The binder covered a largely helical face of a DUF5655 domain-containing protein from Bacteroidota, where nonpolar side chains lay among several glutamates.

Target sequence: MEYTELDHLKDKEPIVAGIYEELIKELQKFGQLKIEPKKTSIHLGNRFGFAGIYTRRDYINLEVHLNHKLVSKRVSKVEHASANRYHHTIKLTSLKDIDKQLLEWLKEAYELKK

Starting design, a 63-residue minibinder: QPFSEEEIERLVDEFYRRFPGPPGERFARRFLRRAARSGGNPEWYLAVLIRLYRRYPRRRASQ

Here is the predicted structure of the unmutated complex.
């Protein structure tokens, strides 16, 4: 079954689309970006997946894939997905949450999957 | 409140006259009104909609 970005954004508050598009805009500056909407999330990759976006009514849960655990209050959940893969969940409720720290984490994740 | 409903309607009408395409004008007006009620800037959110809905060029343009 095929899903779209819009399946994840319709019927949500406009801020969700705002955060989403600002994320995509910033991520596209890293280089090639593959956006793969799935049933429950939007997968983000270059050659392989490095992040996932879970939309809610008025915020986004961003999942960032790294080879180590982040130590930060911003991380609400860490999942040890495999030997060297940790999935971190970070809640984004406003455009201010897309800051230098977040973009550095995303850049690291992106570069690991080049 | 920086924009009234009439101002949002003019914004959408003026934009779509110059740059026709998705999303539909009625959808865009509803989205911008909702954004404005939550304190958002309608011009900024129009740009968000356009980037989102026009990310993928039409593949079946009339031949």
């Amino acid at each position: 079954m095929e899903y779209t970005e819009l399946d994840h954004l319709k019927d949500k508050e406009p801020i969700v689309a705002g955060i989403y598009e600002e994320l995509i805009k910033e991520l596209q500056k890293f280089g090639q970006l593959k956006i793969e909407p799935k049933k429950t999330s939007i997968h983000l990759g270059n050659r392989f997946g490095f992040a996932g976006i879970y939309t809610r009514r008025d915020y986004i849960n961003l999942e960032v894939h790294l080879n180590h655990k982040l130590v930060s209050k911003r991380v609400s959940k860490v999942e040890h997905a495999s030997a060297n893969r940790y999935h971190h969940t970070i809640k984004l409720t406003s455009l201010k949450d897309i800051d230098k720290q977040l973009l550095e984490w995303l850049k690291e994740a992106y570069e690991l999957k080049k | 409140q920086p924009f009234s409903e009439e101002e949002i309607e003019r914004l959408v009408d003026e934009f779509y006259r110059r740059f026709p395409g998705p999303p539909g004008e009625r959808f865009a007006r509803r989205f911008l009104r909702r954004a404005a009620r939550s304190g958002g800037n309608p011009e900024w959110y129009l740009a968000v909609l356009i980037r989102l809905y026009r990310r993928y060029p039409r593949r079946r343009a009339s031949q």

Binder helices 2 and 3 rested against a patch formed by target L6, L9, P14, I15, A17 and G18, while binder arginines paired with target E5, E13 and E21. Every structure and every effect on binding described here came from computation, not measurement. Each mutant was built on and compared with the reference, meaning the best design so far.

## Mutant 1: F31M, L52Y

Binder F31 had touched target P14 and A17, and binder L52 had touched target L9, Y20 and E21. Together, F31M and L52Y were predicted to weaken binding greatly. No reliable complex emerged. Losing a ring at 31 or crowding a polar ring into 52 could have been responsible.

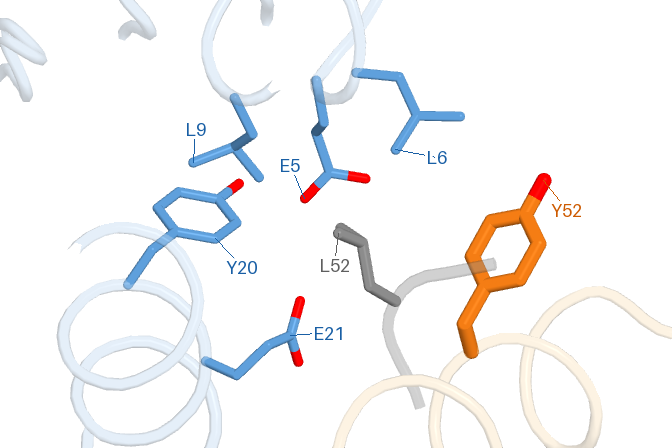
L52Y overlaid on the reference pose, with the old side chain gray, the new one orange, and target E5, L6, L9, Y20 and E21 blue. Here and below, any dashes link polar atoms that lie close in one sampled model; the text goes by what most predictions agree on, which may be fewer bonds.

## Mutant 2: R51L, Y56W

Binder R51 had only grazed target E21, and loop residue Y56 had no consistent partner. The pair of mutations was predicted to impair binding severely. The binder could not be placed with confidence. Removing a positive charge beside an acidic surface may have contributed, as may the bulkier tryptophan.

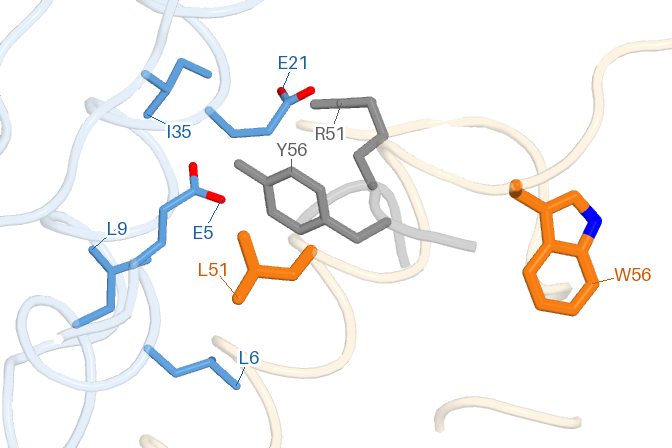
R51L and Y56W with target E5, L6, L9, E21 and I35.

## Mutant 3: Y45S

Y45, on binder helix 3, had rested against target P14 and I15. This single mutation was predicted to diminish binding sharply. No dependable pose remained, probably because serine was too short to cover those nonpolar side chains.

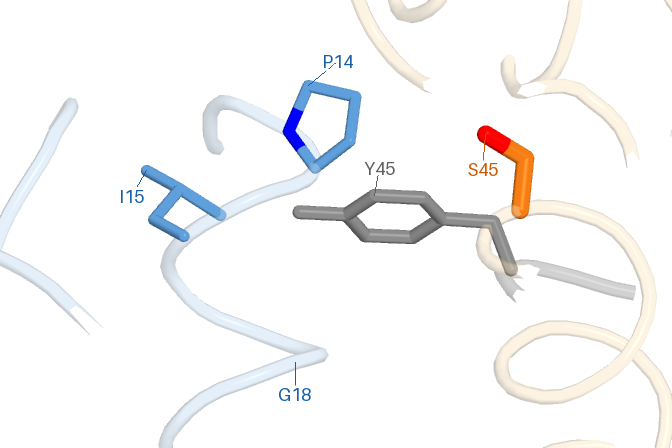
Y45S with target P14, I15 and G18.

## Mutant 4: R55S

Binder R55 had formed salt bridges with target E5 and E21 and leaned on I35. Serine here was predicted to weaken binding drastically. The docking became uncertain, suggesting that arginine's charge, its reach, or both helped anchor helix 3.

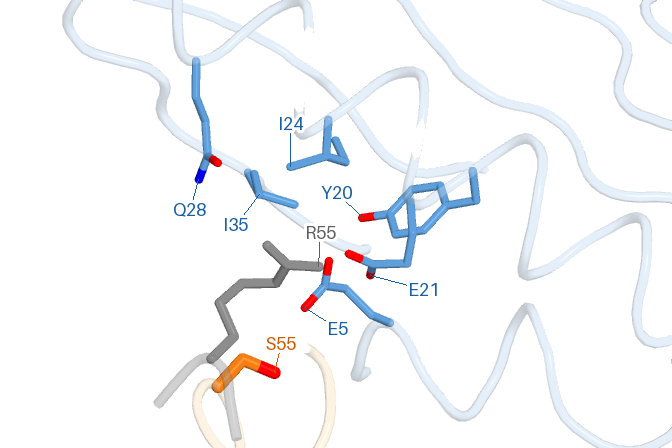
R55S overlaid on the reference pose, near target E5, E21 and I35.

## Mutant 5: R34A, L52F

R34, on binder helix 2, had paired with target E13 and touched P14; binder L52 had sat against target L9, Y20 and E21. The combination was predicted to impair binding heavily, and gave no trustworthy pose. A second setback with a ring at 52 hinted at limited room, although removing the salt bridge was also a possible cause.

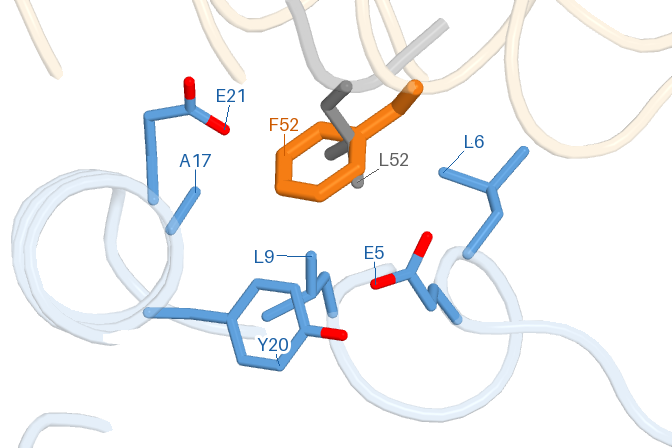
L52F among target L9, Y20, E21 and their neighbours.

## Mutant 6: Y45E, V48S

Binder Y45 had covered target P14 and I15, while V48 had fitted against target A17, G18 and E21. These mutations were predicted to diminish binding greatly. The complex was unresolved. Both put polar groups against mostly nonpolar surface, where shedding water would probably go unrewarded.

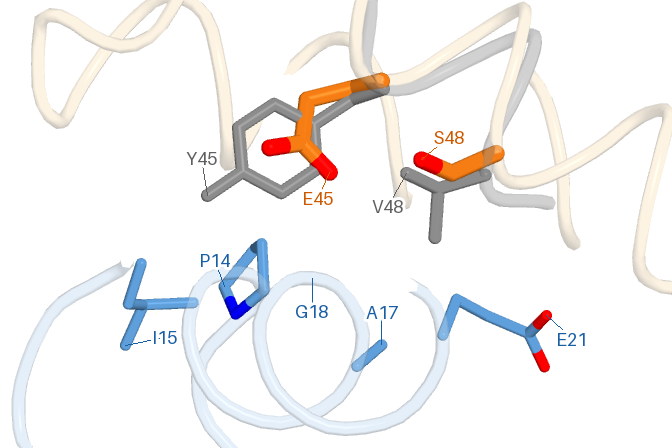
V48S and Y45E overlaid on the reference pose, with target P14, I15, A17, G18 and E21.

## Mutant 7: W44L

Binder W44 had lain across target G18 and L95. The change to leucine was predicted to weaken binding severely, leaving no reliable arrangement. Glycine leaves a flat spot on a helix, which a broad ring likely covered better than a smaller, branched side chain.

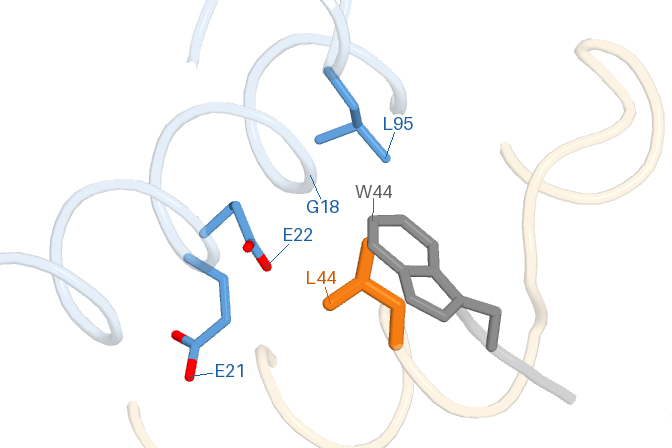
W44L with target G18, E21, E22 and L95.

## Mutant 8: S38R

S38, on binder helix 2, had made only glancing contact with target E13. S38R was predicted to strengthen binding, and this mutant replaced the starting design as the reference. R38 formed a salt bridge with E13, the likely source of the gain. Elsewhere, binder P57 met target T4, and binder L52 lost contact with target Y20.

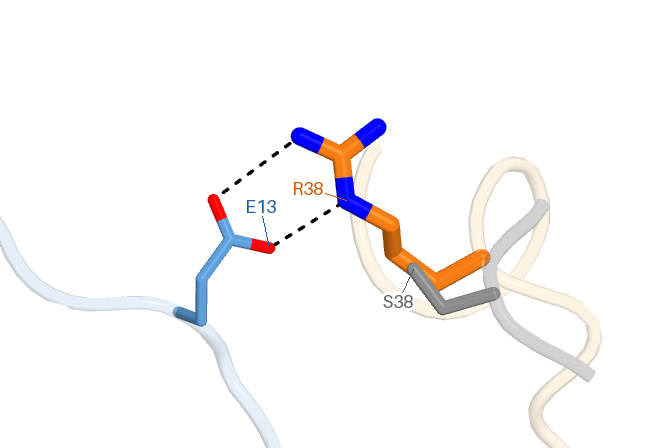
S38R beside target E13.

## Mutant 9: F27P, R38M

In the new reference, binder F27 touched target L6 and K10, and R38 paired with target E13. Replacing both was predicted to impair binding drastically. No convincing pose was found. Methionine could not keep the salt bridge, and proline both removed an aromatic ring and may have distorted helix 2.

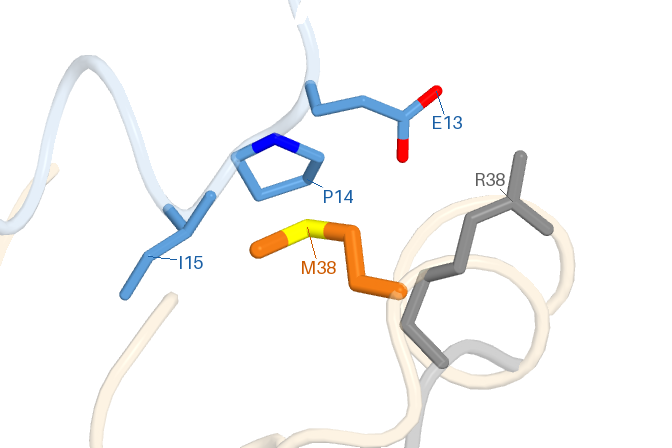
R38M overlaid on the reference pose, with target E13, P14 and I15.

## Mutant 10: R10E

R10, on binder helix 1, had no lasting contact with the target. Reversing its charge was predicted to diminish binding. The glutamate found no partner either, while binder L52 lost a contact with target E5. Added negative charge may have been unfavourable near an acidic face, even without direct contact.

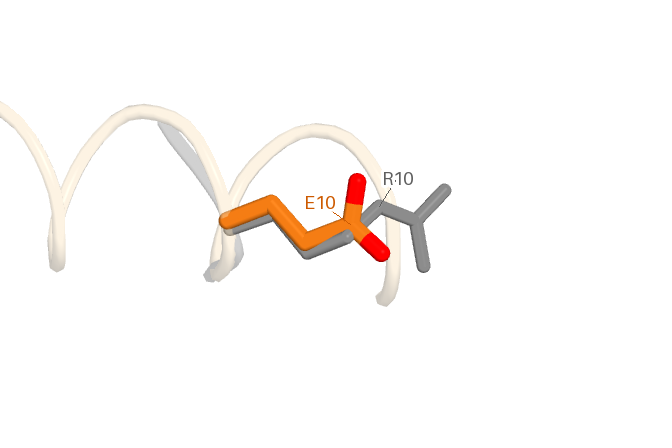
R10E, with no target residue close enough to draw.

## Mutant 11: F27W, F31L

These helix 2 phenylalanines had met target L6 and K10 (F27) and target P14 and A17 (F31). The double mutation was predicted to weaken binding by a wide margin. Placement became unreliable although both positions stayed hydrophobic, so shape probably mattered at one or both.

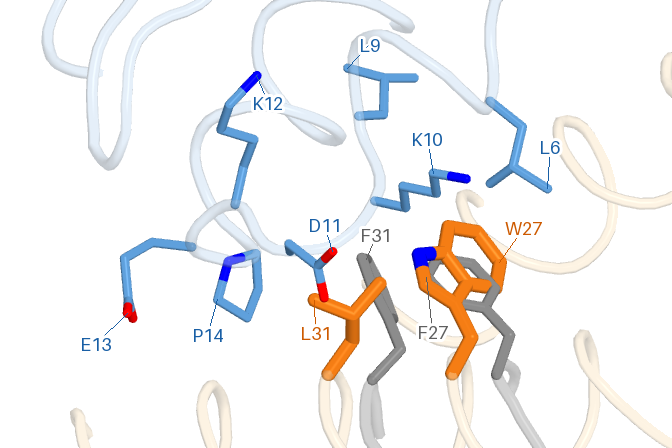
F27W and F31L near target L6, K10 and P14.

## Mutant 12: E6R, Y56E

Binder E6, on helix 1, had no stable target contact, whereas Y56 now lay against target T4 and L6. The two mutations were predicted to boost binding, and both were carried forward into the reference. R6 stayed off the interface, E56 kept the tyrosine's partners, and binder R51 gained a hydrogen bond to target Q28. A ring at 56 thus seemed unnecessary, but neither mutation could be credited alone.

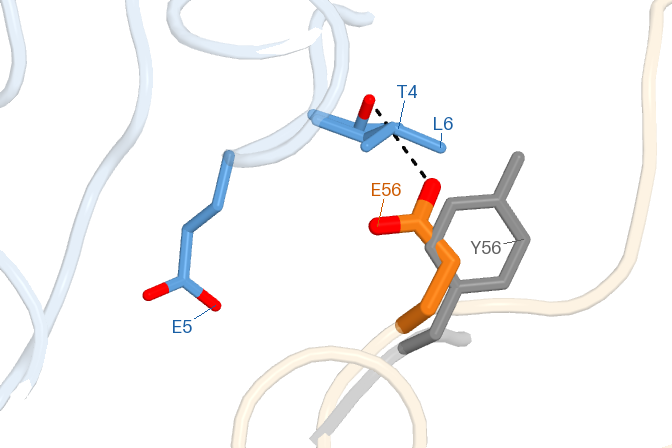
Y56E with target T4, E5 and L6.

## Mutant 13: S4T, W44F

Binder S4 sat in a loop without a regular partner, and W44 covered target G18 and L95. This pairing was predicted to impair binding. F44 retained both contacts, but binder F27 lost touch with target L6. The smaller ring may have shifted the fit, though S4T could not be excluded.

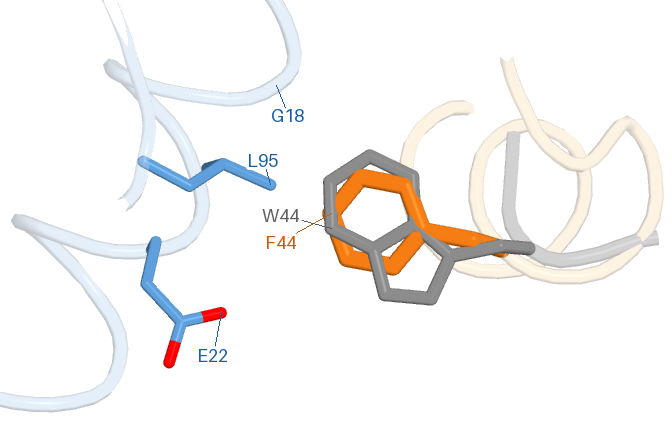
W44F with target G18, E22 and L95.

## Mutant 14: E25A, W44F

The ring over target G18 and L95 was changed again, this time alongside binder E25, a helix 2 residue with no persistent contact. Binding was predicted to stay about the same, and the reference was kept. F44 touched target G18, E22 and L95. Phenylalanine apparently could serve where leucine had not; either S4T had been costly earlier, or removing a negative charge offset a cost of W44F here.

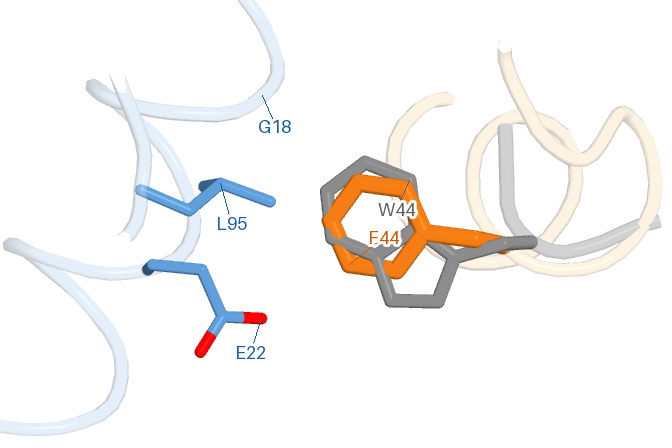
W44F beside target G18, E22 and L95.

## Mutant 15: P23E, S62R

Neither binder P23, on helix 2, nor S62, near the C terminus, had engaged the target consistently. The mutations were predicted to leave binding essentially unchanged and were not kept. The new side chains also lacked steady partners, and their opposite charges left the net charge as it was, which may explain the indifference.

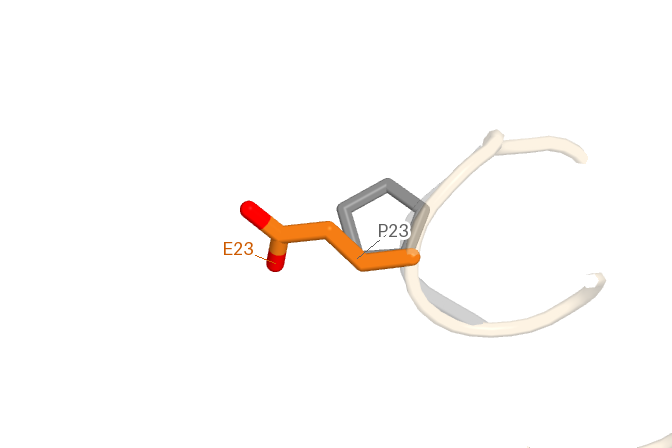
P23E, with no target residue near enough to show.

## Mutant 16: R34V, Y53W

Binder R34 had bridged to target E13 and touched P14, while Y53 had rested on target L6. Predicted binding hardly moved, and the reference stood. V34 kept the P14 contact without the salt bridge, and W53 still met L6. With binder R38 available to pair with E13, the charge at 34 may have been dispensable.

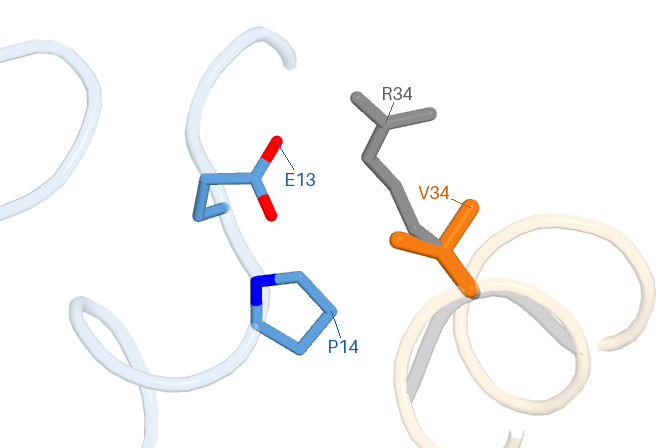
R34V with target E13 and P14.

## Mutant 17: Y53W, R58A

Binder Y53 had contacted target L6, and loop residue R58 had no steady partner. Together, the mutations were predicted to diminish binding. W53 stayed on L6, binder R30 gained a salt bridge with target D11, and binder R34 hydrogen-bonded to the backbone of target K10 and K12. These gains did not explain the decline. Since Y53W had been tolerated alongside R34V, the lost positive charge was a plausible but unproven cause.

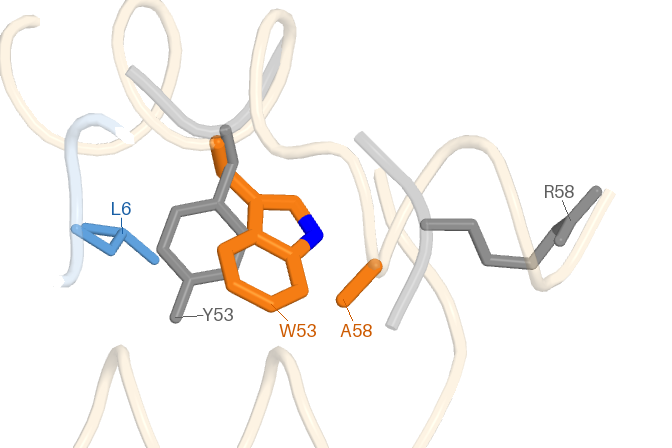
Y53W and R58A with target L6.

## The resulting design

Mutant 12 was the best overall. Its mutations relative to the start, E6R, S38R and Y56E, were together predicted to improve binding greatly.

Final sequence: QPFSEREIERLVDEFYRRFPGPPGERFARRFLRRAARRGGNPEWYLAVLIRLYRREPRRRASQ

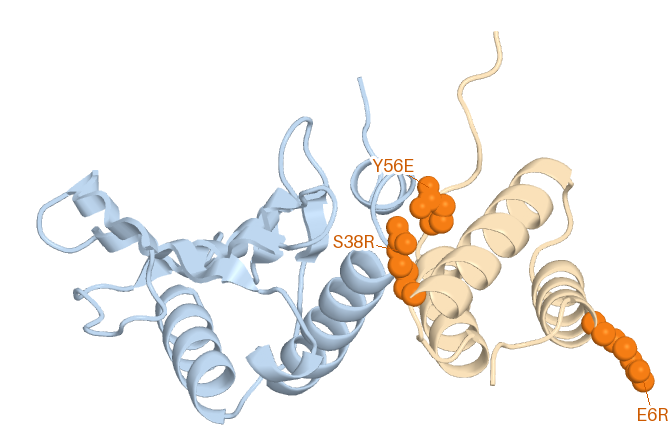
The whole final complex, with the target pale blue, the binder pale orange, and the side chains changed by E6R, S38R and Y56E as orange spheres.

## What the target wanted

The predictions favoured a closely fitted nonpolar core on binder helices 2 and 3. The clearest evidence was for aromatic rings at 44, over target G18 and L95, and at 45, over target P14 and I15. Binder F27, F31, V48 and L52 also appeared worth keeping, although they were only changed in double mutants. Binder A35 and Y53 completed the packing.

Around this core, the predictions favoured arginines facing target glutamates: R55 towards E5 and E21, and R38 towards E13. In the final model, binder R51 also paired with target E21 and hydrogen-bonded to Q28. Binder position 34 tolerated valine in a mutant carrying R38, and position 56 accepted glutamate.

The changes to avoid were small or polar residues in the core, leucine at 44 and loss of R55. More tentatively, the predictions also argued against rings at 52, proline at 27, and making the binder more negative overall.